A nanobody against an antitoxin Xre-like helix-turn-helix protein

The target is an antitoxin Xre-like helix-turn-helix domain-containing protein from Alteromonadaceae, or possibly one domain of it: MTRHDRTVEQPEQFDTAQVAKTSLKVFFNICDKWGLNTDEALRLMGEPSRDTFTKWKQGGATKLTQDQLARVSITLGVYKALRLLFPTTEQAHGWINKPSTHFGGKPAREYFCIGNLTNMLDLRKYLDSVIHSN

The starting binder is a nanobody (VHH) of 116 residues: QVQLQESGGGLVQAGGSLRLSCVASGRIFDLFIWVWFRQAPGKERKFVAAILINVTDYAESVKGRFTISRDNAKNTVHLQMNSLKPEDTAVYYCHSLNLNIGEYYWGKGTQVTVSS

Predicted complex (target, then binder):
């Protein structure tokens, strides 16, 4: 199985920049829908420099590291899980801010936005388990 | 083992419309970035449009004329191209990244020719 080899033959830098730009555009839209502040978004992305973060918001990203792509993937996965679990967009967008029994009566936002990968993955896995049990 | 296949290219008069499709064979997850690029003869490949989930982005030269959309049930992305100009003549390539596993895919391209 050689699925990996076909994608490597294209101009890598040009393709990588557009992927980064699109990924970050979605990430920032999700942050906005959840009401996250800049510090929270920085922590989710692994604490890039503020100069780098500013360039990303302006559409200037040229490449994301594997860690940064994973963080975008986890964040998008959480967002998609919530959209599947709730009948309205208002409920889906608001859930991360509401008290949660699973998180000791505190919002999942608090746990997720610590920004270490373990917490981020734990939230994603928790939501996946809720979807599966439904 | 995802493979992308474009269709819908052809010859069209200026001012006309074409609808390109790109079908992915294999399993597509929701975290799939879809991108259209185009390459005119002797020129570098250029960005046209992208979609991830419901977020879209467009090259300035095509804003208002082209619309990217996707149909998750059919593992397909579309590029609706209206008000076509001779400058839009190019081979159009479908490109994607599966964010779940970090794999990139390219289609073989479809020719669009816009005559004056």
């Amino acid at each position: 199985m050689t699925r990996h080899d076909r994608t490597v033959e294209q101009p890598e830098q040009f393709d990588t920049a557009q992927v980064a730009k699109t990924s970050l555009k979605v990430f920032f839209n999700i942050c906005d829908k959840w009401g996250l502040n800049t510090d929270e978004a920085l922590r989710l992305m692994g604490e890039p420099s503020r100069d780098t973060f500013t360039k990303w918001k302006q559409g200037g990203a040229t490449k994301l590291t594997q860690d940064q792509l994973a963080r975008v993937s986890i964040t998008l996965g959480v967002y998609k899980a919530l959209r599947l679990l709730f009948p309205t967009t208002e409920q889906a967008h608001g859930w991360i801010n509401k008290p949660s029994t699973h998180f000791g009566g505190k919002p999942a936002r608090e746990y997720f936005c610590i920004g270490n990968l373990t917490n981020m993955l734990d939230l994603r896995k928790y939501l996946d388990s809720v979807i599966h049990s439904n | 083992q995802v493979q992308l296949q474009e269709s819908g290219g052809g010859l069209v008069q200026a001012g006309g419309s074409l609808r390109l499709s790109c079908v992915a064979s294999g399993r597509i997850f929701d975290l799939f970035i879809w991108v259209w690029f185009r390459q005119a003869p002797g020129k570098e490949r250029k960005f046209v449009a992208a979609i991830l989930i419901n977020v879209t982005d467009y090259a300035e030269s095509v804003k208002g004329r082209f619309t990217i959309s996707r149909d998750n049930a059919k593992n397909t992305v579309h590029l609706q191209m209206n008000s076509l100009k001779p400058e839009d003549t190019a081979v159009y390539y479908c490109h994607s990244l599966n964010l779940n596993i970090g794999e990139y895919y390219w289609g073989k391209g479809t020719q669009v020719t816009v005559s004056s």

Residues are numbered sequentially along each chain, not by an antibody scheme. Every structure and outcome here is computed, and none comes from a binding measurement.

The site is a largely helical surface with an adjoining loop. At the start, the binder's CDR1 and CDR2 cover target residues T22, V26 and L76, while its D30 and D57 form salt bridges with the target's K80 and K25. CDR3 and the framework meet the target's F14, D15, Q18 and V19. Each variant changes the binder and is compared with the running best, initially the starting design.

L31V, in CDR1, is predicted to be deleterious. The original leucine rests against the target's L76, whereas the valine variant cannot be placed on the target with confidence. Valine is shorter and branches closer to the backbone, but without a reliable complex the cause stays uncertain. Leucine is retained.

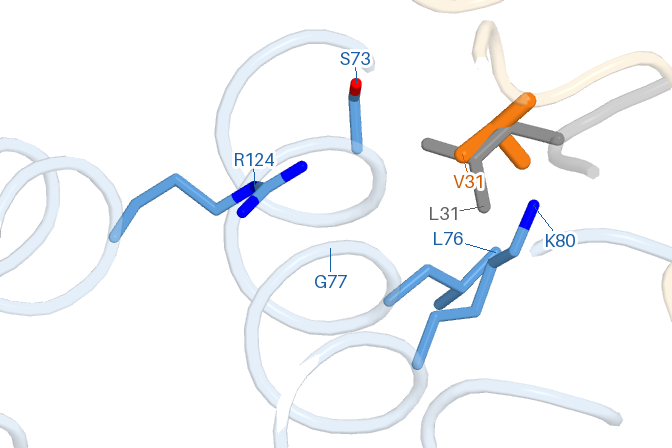
L31V beside target S73, L76, G77, K80 and R124, with the old side chain gray, the new one orange and target residues blue. Each close-up shows one of several predicted models, with close polar atoms joined by dashes; the text follows the consensus of the predictions, so the two can differ.

N100L, in CDR3, is predicted to be beneficial and becomes the running best. Asparagine only grazes the target's S73; leucine packs against A70, S73 and I74, plausibly because a nonpolar side chain suits this partly hydrophobic patch. The binder shifts, and the backbones of its L99 and L100 gain hydrogen bonds to the target's Q66. Framework W106 gives up its hydrogen bond and packing with the target's D15.

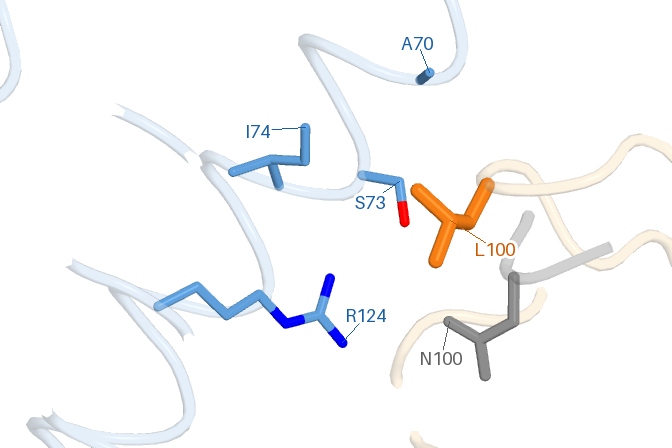
N100L with target A70, S73, I74 and R124.

For G102A, also in CDR3, the prediction is strongly deleterious. Glycine makes only faint contact with the target's T2, R3 and Q66. Alanine packs against Q66, but the binder moves, its L99 and L100 lose their backbone hydrogen bonds to that residue, and L100 leaves the target's A70. Even a methyl group seems to crowd this spot or restrict the loop, so glycine stays.

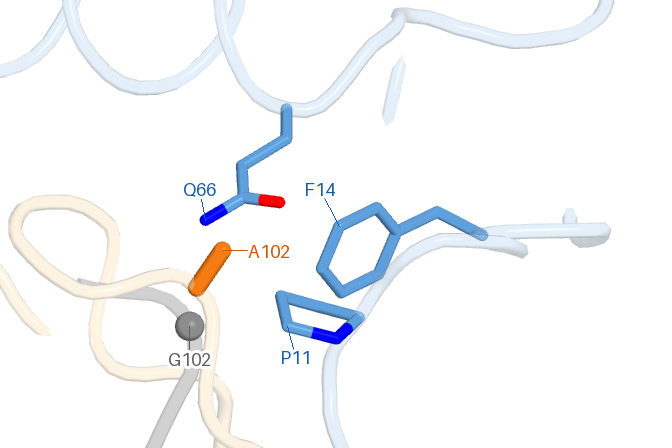
G102A with target P11, F14 and Q66.

L100Y is predicted to be strongly deleterious and is dropped. Leucine fits against the target's A70, S73 and I74, with its backbone bonded to Q66; with tyrosine, no dependable arrangement of the complex emerges. The large, rigid ring may be more than the patch can accommodate.

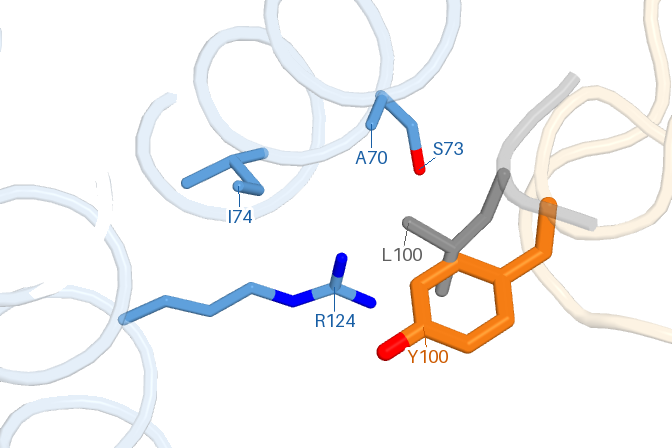
L100Y with target A70, S73, I74 and R124.

With D30G, in CDR1, the predicted effect is strongly deleterious. Aspartate lies against the target's K80, a natural partner for its negative charge, while the glycine variant has no well-defined position on the target. Loss of that partnership, a more flexible loop, or both could be responsible. Aspartate is kept.

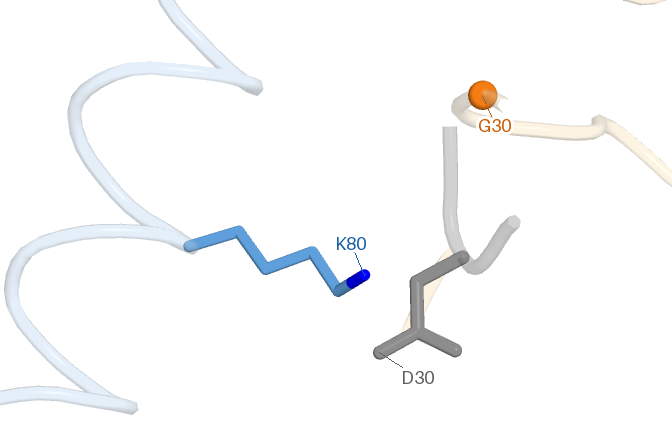
D30G near target K80, with the variant laid onto the earlier design's pose.

The double change L31T/L97I, spanning CDR1 and CDR3, is predicted to be beneficial, and both changes are carried forward. Threonine preserves the contact that leucine makes with the target's L76. At position 97, leucine scarcely reaches the target's V19, whereas isoleucine packs against it. That closer nonpolar fit is a possible explanation, but neither change is tested alone, so neither can take the credit.

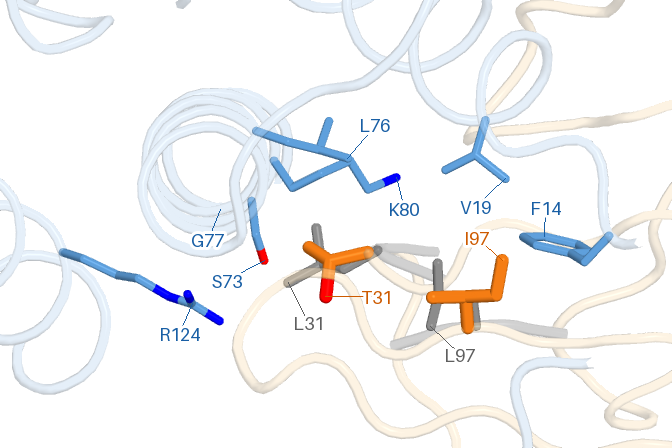
L31T/L97I with target F14, V19, S73, L76, G77, K80 and R124.

I53Q, in CDR2, is predicted to be beneficial and joins the running best. Isoleucine contacts the target's L76 and K80; glutamine keeps L76 and exchanges K80 for V26. As the binder resettles, its L52 gains packing against the target's S23, and its D57 loses the salt bridge to K25. The gain may reflect a better seating of the whole loop, since glutamine adds no hydrogen bond of its own.

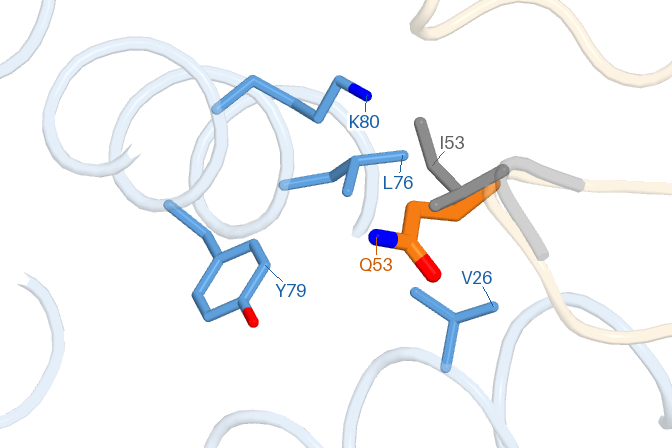
I53Q with target V26, L76, Y79 and K80.

The CDR3 change Y104Q is predicted to be neutral. Tyrosine has no steady contact with the target, and glutamine merely brushes the target's V8 and P11. Neither side chain appears to contribute much, and the running best keeps tyrosine.

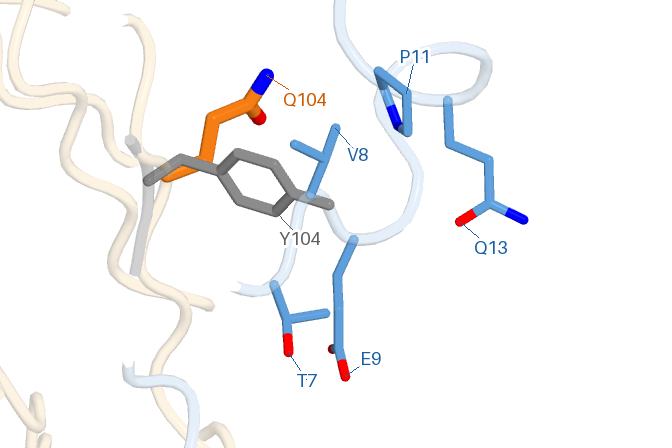
Y104Q with target T7, V8, E9, P11 and Q13.

A neutral result is predicted for I101V, in the same loop. Isoleucine and valine both sit at the fringe of the target's Q66, so trimming one carbon probably removes little useful surface. Isoleucine remains.

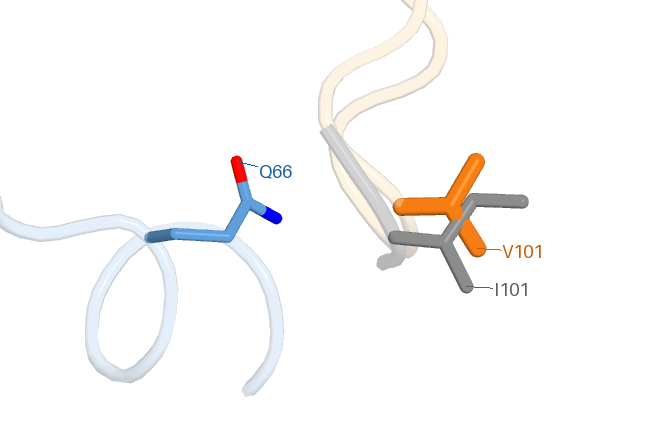
I101V with target Q66.

T31M is predicted to be deleterious and is set aside. Methionine, like threonine, packs against the target's L76, and the binder's D57 even recovers its salt bridge with the target's K25. These contacts do not explain the decline. Nor does size alone account for this position, since the much smaller valine also fares poorly, albeit in the starting design.

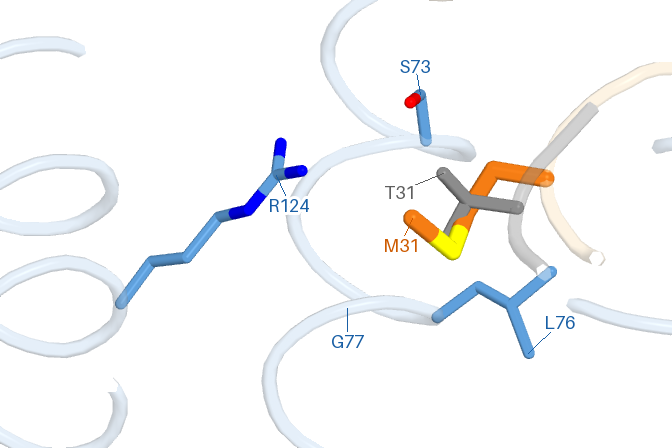
T31M with target S73, L76, G77 and R124.

For L99Q, in CDR3, the predicted outcome is deleterious. Leucine packs against the target's L69 and uses its backbone to bond with Q66 and with the backbone of A70. Glutamine keeps the L69 and Q66 interactions and adds a hydrogen bond to the target's S23, but loses the bond to A70. The new bond apparently fails to repay that loss and the cost of placing an amide beside a hydrophobic residue. Leucine stays.

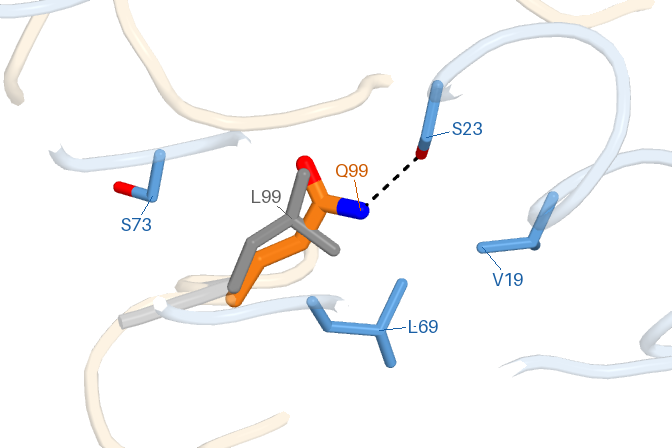
L99Q with target V19, S23, L69 and S73.

L100T is predicted to be strongly deleterious and is not adopted. Threonine forms a hydrogen bond to the target's S73 but surrenders leucine's packing on A70 and I74, along with the backbone bond to Q66. The binder shifts, and its D57 regains the salt bridge to the target's K25. Taken with asparagine and tyrosine, this suggests that the patch needs a nonpolar side chain of intermediate size.

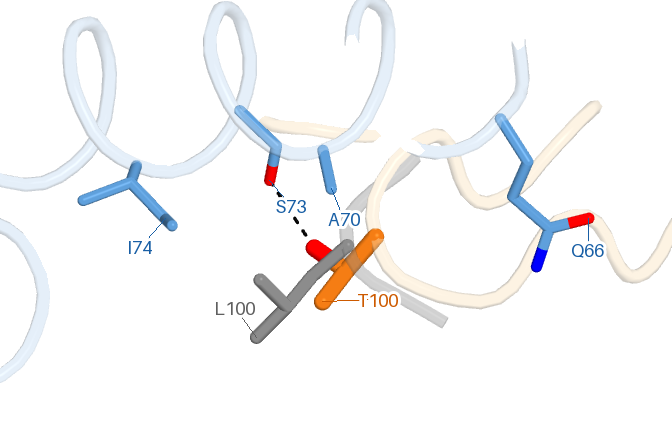
L100T with target Q66, A70, S73 and I74.

Y104H is predicted to be beneficial and gives a new running best. Where tyrosine finds no lasting partner, histidine packs against P11 and F14 in the target's loop. Its compact ring may fit there in a way that neither the larger tyrosine nor the flexible glutamine does. The binder also repositions: its D57 gains hydrogen bonds to the target's Q18 and T22 and packs along K25, while framework F37 loses contact with the target's D15. The benefit may therefore be spread across the interface.

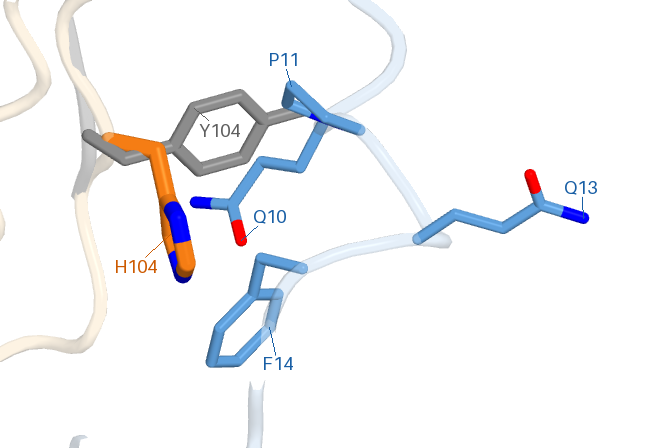
Y104H with target Q10, P11, Q13 and F14.

Q53D, in CDR2, comes out neutral in the prediction. Aspartate retains glutamine's contact with the target's L76 and adds packing and a salt bridge with K80. That lysine already pairs with the binder's D30, so a second carboxylate may gain no more than it pays to shed water. Glutamine is kept.

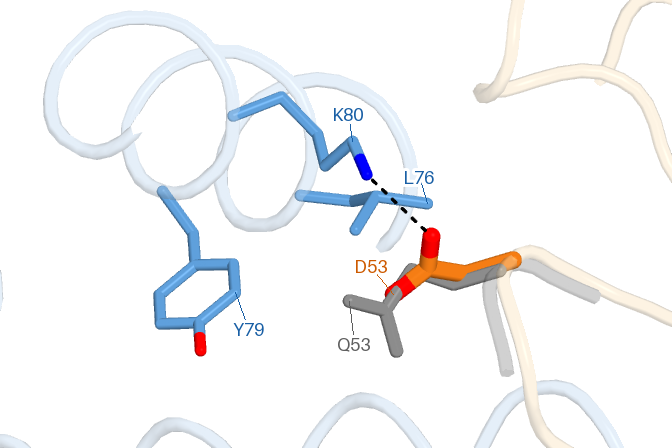
Q53D with target L76, Y79 and K80.

I101K is predicted to be neutral, leaving the running best unchanged. Lysine, like isoleucine, hardly engages the target's Q66. The binder's L99 loses its backbone bond to the target's A70, and its H104 loses contact with P11, without an evident penalty. Tolerance of both valine and lysine suggests that this side chain is peripheral to recognition.

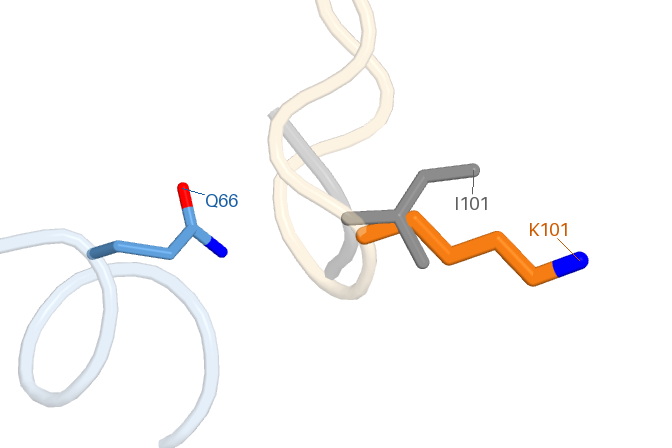
I101K with target Q66.

The prediction for D30E, in CDR1, is neutral. Glutamate reproduces aspartate's packing and salt bridge with the target's K80, although the binder's H104 slips away from the target's P11. Set beside the glycine result, this suggests that the acidic group matters more than its exact reach. Aspartate remains.

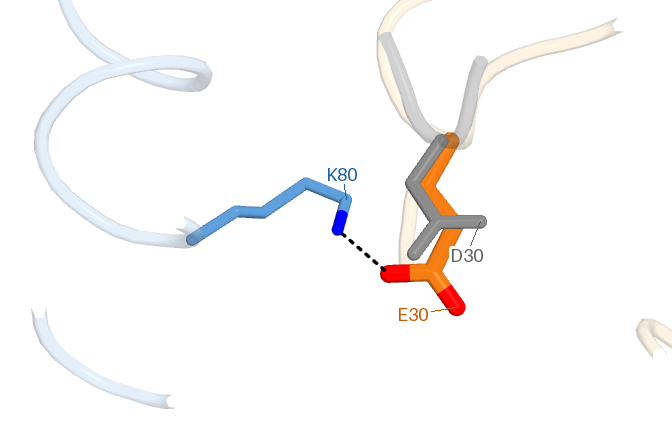
D30E with target K80.

The overall best design carries L31T/I53Q/L97I/N100L/Y104H. It is predicted to be far better than the start, and its interface is modelled with confidence. Its sequence is: QVQLQESGGGLVQAGGSLRLSCVASGRIFDTFIWVWFRQAPGKERKFVAAILQNVTDYAESVKGRFTISRDNAKNTVHLQMNSLKPEDTAVYYCHSINLLIGEHYWGKGTQVTVSS

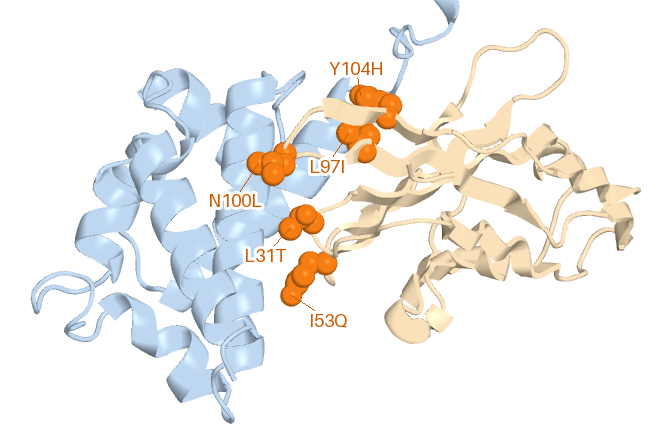
The whole final complex, with the target pale blue, the binder pale orange and the side chains that differ from the start as orange spheres.

The predictions favor a binder that anchors CDR3 on the target's Q66, L69, A70 and I74, with leucines at binder positions 99 and 100, backbone hydrogen bonds to Q66, and glycine at 102. They favor histidine at 104, against the target's P11 and F14. Binder I97 covers the target's F14 and V19, and T31 meets L76, though these two are supported as a pair. In CDR2, the binder's nonpolar L52 and V55 cover the target's V26, while position 53 does well with glutamine or aspartate beside L76. An acidic residue at binder position 30 suits the target's K80, and binder D57 engages Q18, T22 and K25. Position 101 is permissive among the residues tried.

The predictions disfavor glycine at 30, valine or methionine at 31, glutamine at 99, bulky or small polar residues at 100, and even alanine at 102. An added hydrogen bond or salt bridge is no assurance of improvement on this surface, particularly when it comes at the expense of nonpolar packing and backbone bonds in CDR3.